The target is sex-regulated protein janus-A from a neopteran insect, or possibly one domain of it. Its site lies along the helical N-terminal region, which presents a stripe of hydrophobic side chains followed by a more polar patch, and takes in a few residues from further along the chain.

Target sequence: MFIKRILNNSFRNLSNLIKMSIDARLDAVPLVEIDSGIFKYVLIKVYGKEDSDGKESQKSIVRGFLRAEWHADIYEEVSTSIRALGLDCECLGGGRIEHKKNEKRIKVYGYSQGYGKADHEEAKKILLTKYRNYEIECSDEGY

The binder is a 72-residue miniprotein that lays two helices against this site, and it starts as: SELREELEEARERLRELKEQVREQRRRLAELAEKNPAQREKARKLRSALLRALEEAQEAYDEFAREVEEAEQ

Everything said here about binding, structures and outcomes alike, comes from computed predictions rather than measurements. Each variant makes one mutation in the running best, initially the starting design, and is compared with it. Residues belong to the binder unless marked as the target's.

Leu49→Gln changes a residue in the second helix that rests against the target's Leu17 and Ile18. The mutation is computed to be unfavorable and is dropped. Glutamine still reaches target Leu17 but loses target Ile18, and its polar amide probably suits this greasy surface less well than leucine does.

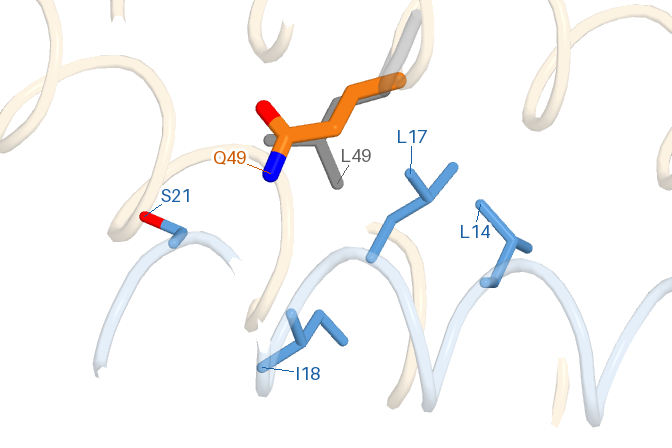
Leu49→Gln, with the old side chain in gray, the new one in orange, and the target's Leu14, Leu17, Ile18 and Ser21 in blue. Dashes in these pictures mark polar contacts in a single prediction; the text goes by what most predictions agree on, which may be fewer bonds.

In the first helix, Arg13 lies against the target's Phe11 and hydrogen-bonds to its Ser15. Arg13→Lys is computed to be neutral, so arginine stays. Lysine keeps the contact with the ring but gives up the hydrogen bond, which suggests that this bond contributes little.

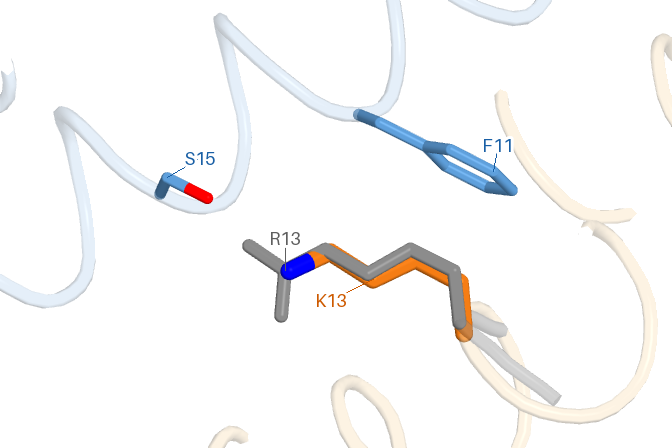
Arg13→Lys beside the target's Phe11 and Ser15.

Leu31→Lys replaces a first-helix leucine that touches the target's Ala24 and Arg25. This variant is computed to be strongly unfavorable. Lysine trades that packing for a hydrogen bond to the backbone of target Ala24, and several contacts elsewhere are lost. Weaker packing and a positive charge next to target Arg25 are the likely costs.

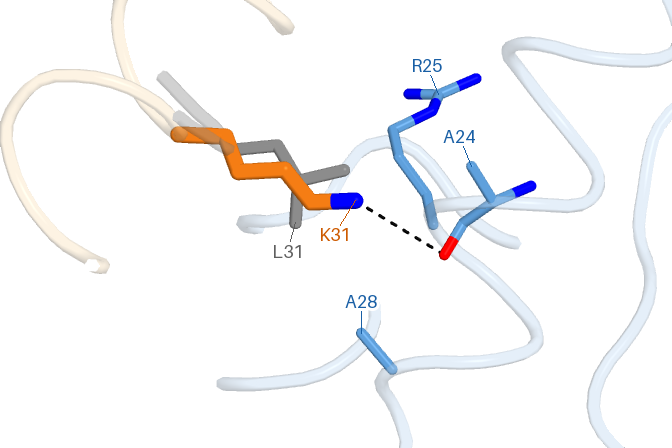
Leu31→Lys with the target's Ala24, Arg25 and Ala28.

Tyr60, in the second helix, only grazes the target's Leu7. Tyr60→Phe removes its hydroxyl and is computed to make no real difference. The phenyl ring settles against target Leu7, but the closer contact apparently adds little, and the starting design remains the running best.

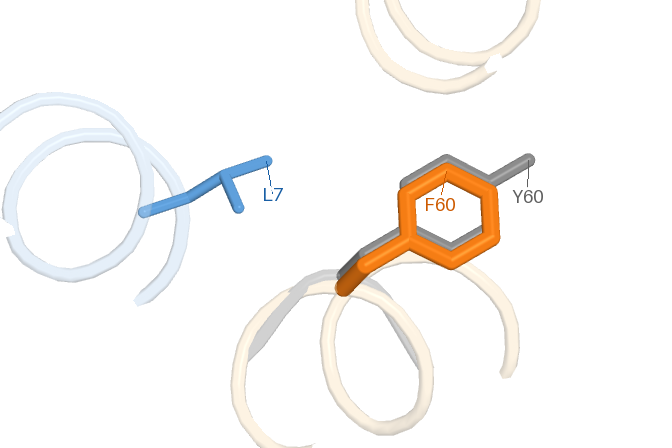
Tyr60→Phe next to the target's Leu7.

Gln38→Tyr alters a residue early in the second helix that makes only glancing contact with the target's Ala24, Asp27 and Ala28. The mutation is computed to be favorable, and the variant becomes the running best. Tyrosine lies against target Asp27 and Ala28 and hydrogen-bonds to both the side chain and the backbone of that aspartate. These gains seem to outweigh the loss of the salt bridge between the binder's Lys41 and the same aspartate.

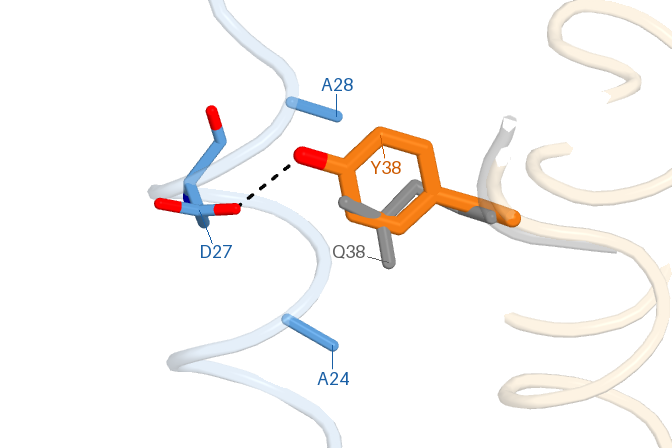
Gln38→Tyr with the target's Ala24, Asp27 and Ala28.

With Tyr38 in place, Leu28→Tyr enlarges a first-helix residue that sits against the target's Ser21. The result is computed to be strongly unfavorable. The new tyrosine touches target Ser21 and Arg25 and bonds to the serine's backbone, but Tyr38 loses its bond to the side chain of target Asp27, and Leu45 parts from target Met20. The bulky ring may shift the neighboring interface out of position.

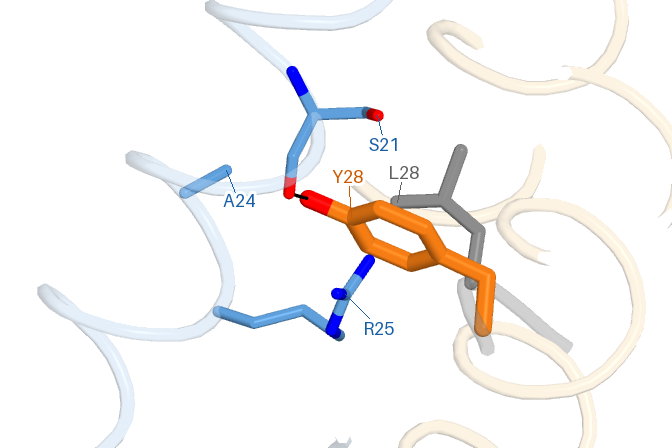
Leu28→Tyr near the target's Ser21, Ala24 and Arg25.

Leu28→Asp puts a short acid in place of the same leucine, beside target Ser21. It is computed to be unfavorable, and leucine stays. Aspartate gains a hydrogen bond to target Ser21 and a salt bridge with target Arg25, while Gln24, Arg27 and Tyr38 each lose a hydrogen bond to the target. Both replacements at this position seem to buy local contacts at their neighbors' expense.

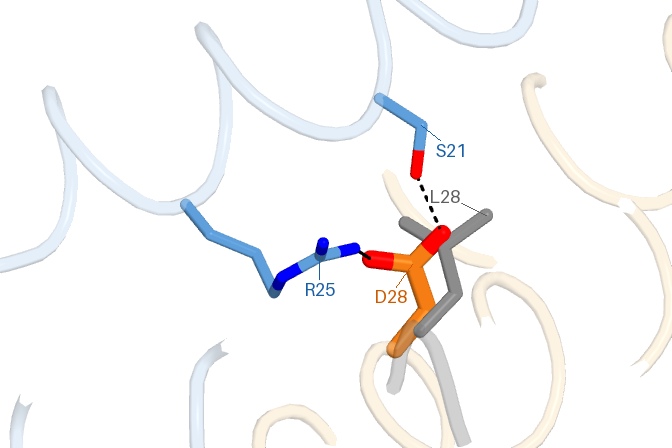
Leu28→Asp beside the target's Ser21 and Arg25.

Tyr60→Phe is now tried in the design carrying Tyr38, where Tyr60 still just brushes the target's Leu7. Its effect is again computed to be neutral, and it is not kept. Phenylalanine closes on that leucine as before, so the hydroxyl appears unimportant here.

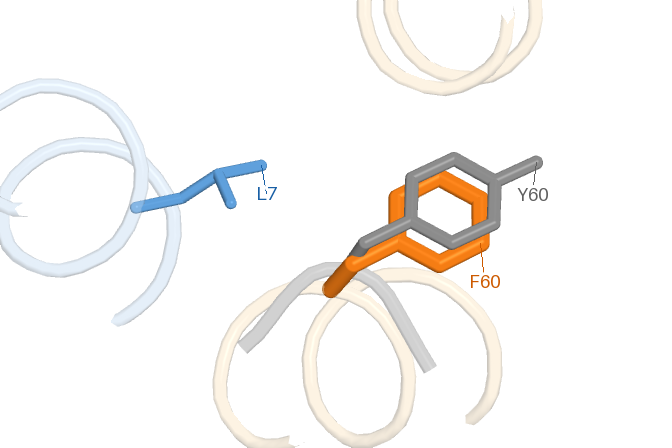
Tyr60→Phe and the target's Leu7.

Arg27, in the first helix, reaches across the target's Arg25, Leu85 and Gly86 and hydrogen-bonds to the backbone of its Ala84. Arg27→Ser is computed to be favorable and joins Tyr38 in the running best. Serine touches only target Arg25, but Glu30 now meets target Ala84 and Leu31 meets target Leu85. The smaller residue may let these neighbors move in, while also removing a positive charge from beside the target's arginine.

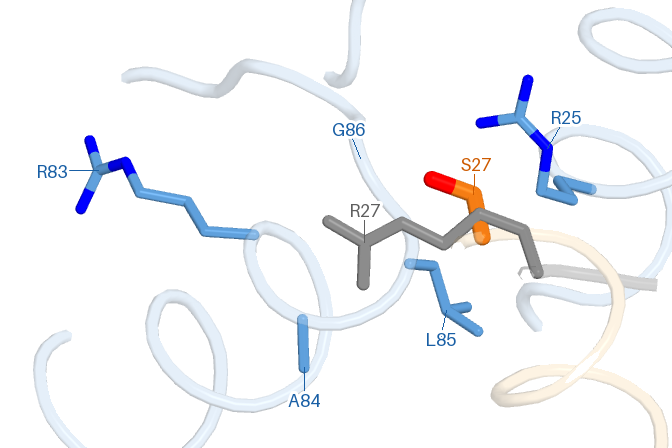
Arg27→Ser with the target's Arg25, Arg83, Ala84, Leu85 and Gly86.

Near the other end of the interface, Glu62→Asn shortens a second-helix residue that leans on the target's Ile3. The change is computed to be neutral and is left behind. Asparagine scarcely reaches the isoleucine, and Leu3 and Phe63 lose touch with target Met1, so these peripheral contacts look dispensable.

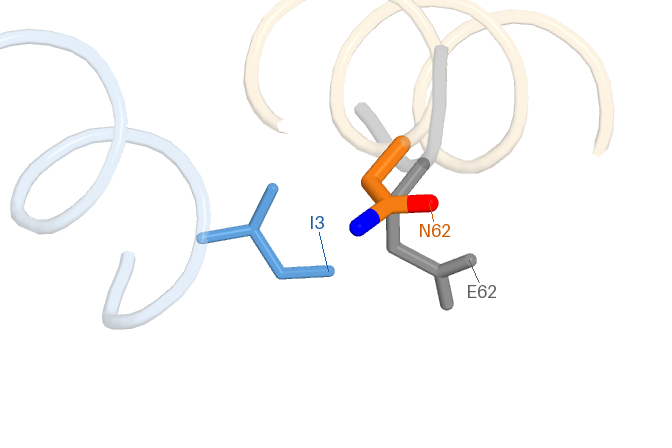
Glu62→Asn next to the target's Ile3.

Tyr38→Gln restores the original residue where tyrosine bonds to the target's Asp27 and covers both it and target Ala28. The reversal is computed to be strongly unfavorable. Glutamine hardly engages this patch, and Glu30 loses its contact with target Ala84. Tyr38 thus seems to anchor this end of the binder with Ser27 present too.

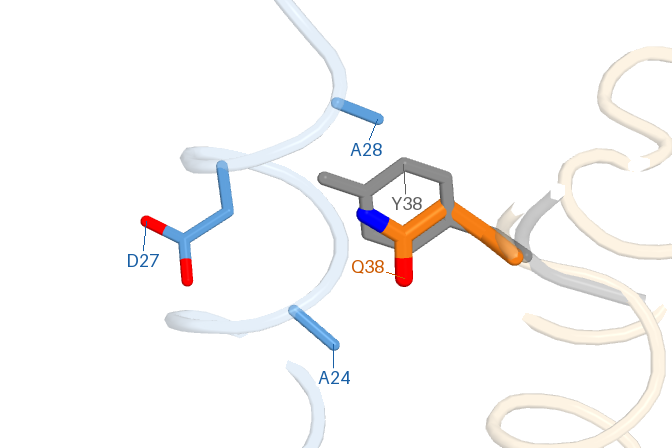
Tyr38→Gln with the target's Ala24, Asp27 and Ala28.

Arg51→Glu reverses the charge of a second-helix residue that has no consistent contact with the target. It is computed to have essentially no effect, and arginine is retained. Glutamate finds no lasting partner either, which probably explains the indifference.

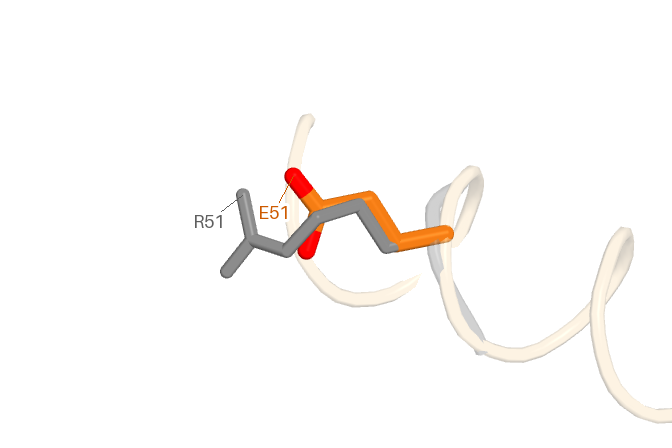
Arg51→Glu, with no target residue near enough to be drawn.

Glu6, early in the first helix, lies along the target's Lys4 and forms a salt bridge with it. Glu6→Tyr is computed to be neutral and is not adopted. Tyrosine keeps the packing and replaces the salt bridge with a hydrogen bond to target Asn8, apparently an even trade.

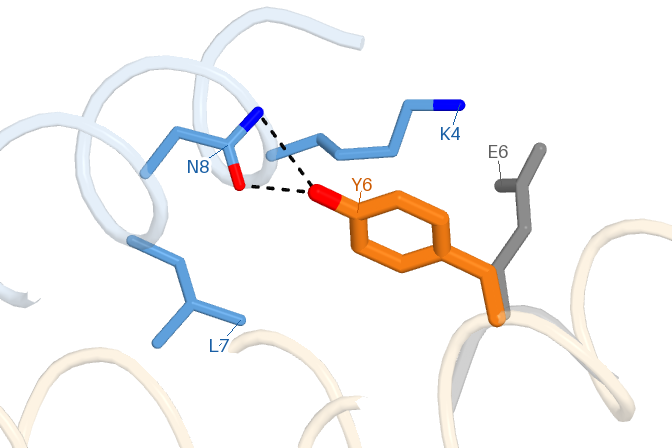
Glu6→Tyr near the target's Lys4, Leu7 and Asn8.

Arg13→Tyr puts a ring where arginine touches the target's Phe11 and bonds to its Ser15. This variant is computed to be on a par with the running best, which stands. Tyrosine reproduces both contacts. Since arginine, lysine and tyrosine fare alike, covering target Phe11 may be all this position needs to do.

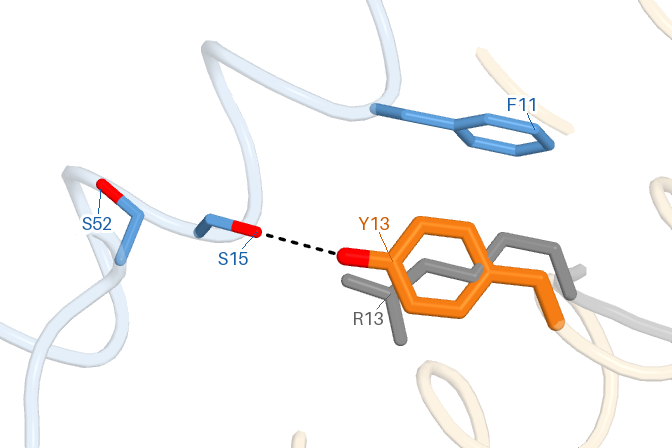
Arg13→Tyr with the target's Phe11, Ser15 and Ser52.

Tyr38→Phe removes just the hydroxyl from the residue that rests on the target's Asp27 and Ala28 and hydrogen-bonds to the aspartate. The mutation is computed to be strongly unfavorable. The ring now sits against target Ala24 and Ala28, the bonds to target Asp27 are gone, and Glu30 leaves target Ala84. This comparison isolates the hydroxyl and implies that an aromatic ring alone is not enough.

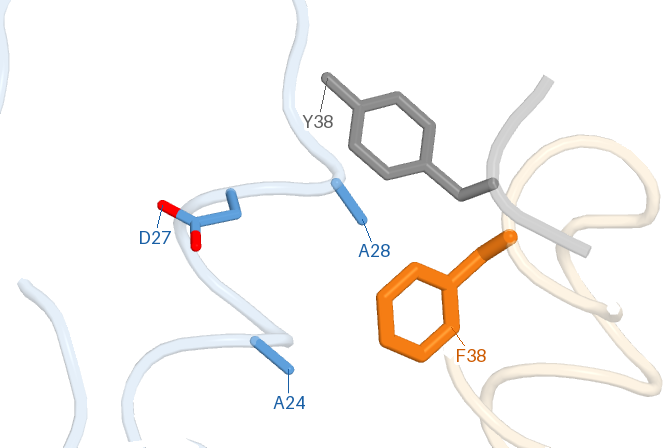
Tyr38→Phe beside the target's Ala24, Asp27 and Ala28.

Ala48, in the second helix, touches the target's Leu17. Ala48→Trp is computed to be neutral, so alanine stays. The much larger side chain contacts the same leucine and gains no other partner, suggesting that there is room here but little to gain from filling it.

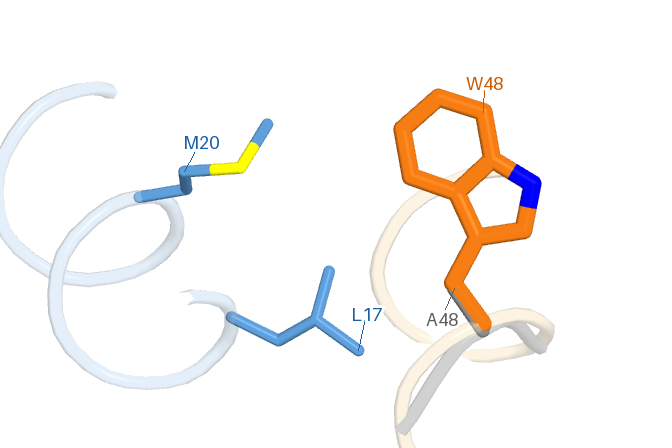
Ala48→Trp near the target's Leu17 and Met20.

Leu31→Met changes a leucine that, in the running best, nestles against the target's Arg25 and Leu85. The swap is computed to make little difference and is not carried forward. Methionine touches target Ala24, Arg25 and Ala28 but gives up target Leu85, while Asn35 gains a bond to the backbone of target Ala28. A flexible hydrophobic residue of similar size seems an adequate substitute.

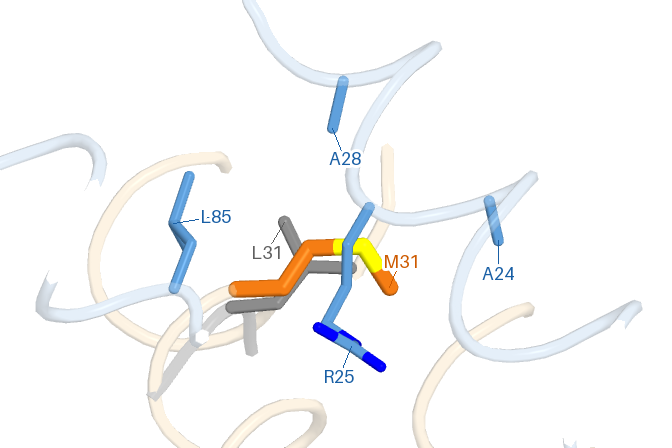
Leu31→Met with the target's Ala24, Arg25, Ala28 and Leu85.

Glu30, in the first helix, lies against the target's Ala84 and Leu85. Glu30→Asp, which keeps the charge and removes one methylene group, is computed to be unfavorable. Aspartate only skims target Ala84, so reach is probably what makes glutamate useful here.

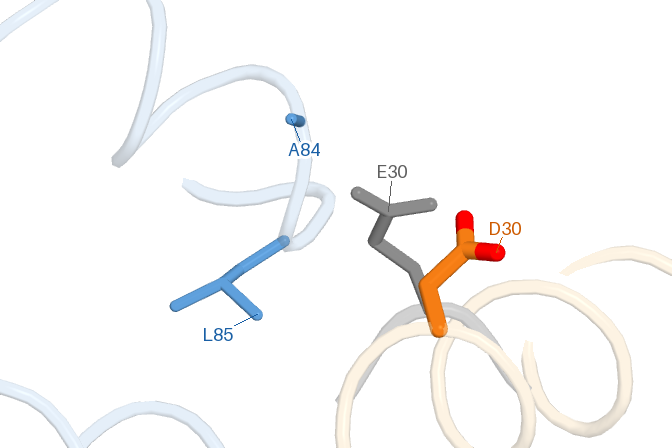
Glu30→Asp beside the target's Ala84 and Leu85.

Leu31→Trp brings a large ring to the position that contacts the target's Arg25 and Leu85. The variant is computed to be unfavorable. Tryptophan keeps both partners and adds target Ala24 and Ala28, but Gln24 loses its packing against target Ile18 and Ser21, and Ser27 parts from target Arg25. The extra bulk probably displaces the preceding turns of the first helix.

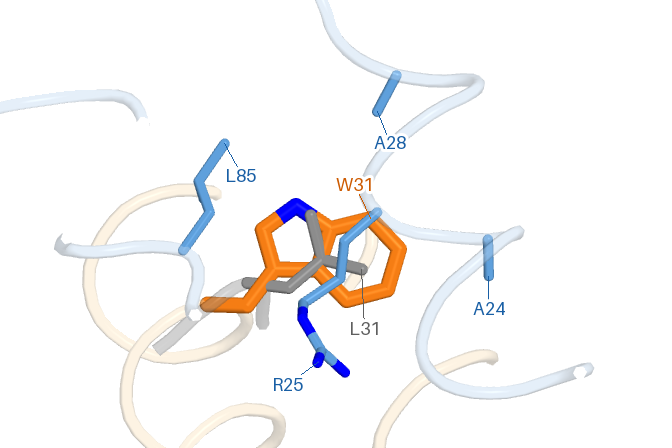
Leu31→Trp with the target's Ala24, Arg25, Ala28 and Leu85.

The best design overall carries Gln38→Tyr and Arg27→Ser. It is computed to be far more favorable than the start, and its interface is predicted with confidence.

Final sequence: SELREELEEARERLRELKEQVREQRRSLAELAEKNPAYREKARKLRSALLRALEEAQEAYDEFAREVEEAEQ

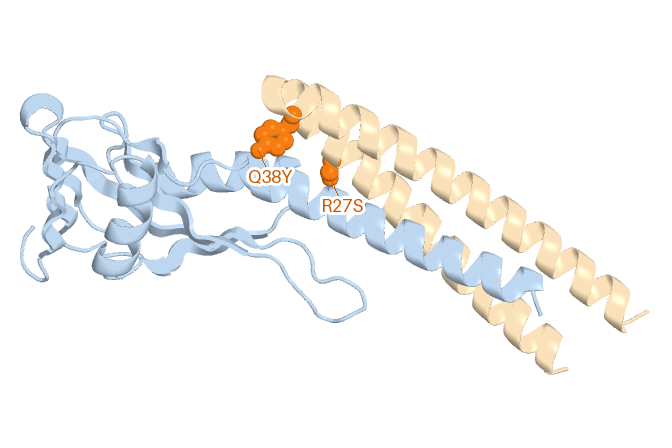
The final complex, with the target in pale blue, the binder in pale orange, and the side chains of Ser27 and Tyr38 as orange spheres.

Against this target, the predictions favor a binder that covers the hydrophobic stripe with mostly nonpolar side chains. Ala10, Leu14, Leu17 and Ala56 surround target Phe11, Ala52 and Leu53 meet target Leu14, and Phe63 lies over target Ile3 and Leu7, although none of these binder positions is tested by mutation. At position 49, facing target Leu17 and Ile18, leucine is favored over polar glutamine.

The clearest predicted preferences lie at the more polar end of the site. Position 38 favors tyrosine, whose hydroxyl can bond to target Asp27. Position 27 does better with small, uncharged serine than with arginine, and position 30 with an acid long enough to reach target Ala84 and Leu85. Positions 28 and 31 favor medium-sized hydrophobic residues: leucine at 28, and leucine or methionine at 31. Large rings at these two positions, aspartate at 28 and lysine at 31 are disfavored even though they make new contacts. Positions 6, 13, 48, 51, 60 and 62 accept the substitutions tried with no clear change in predicted binding.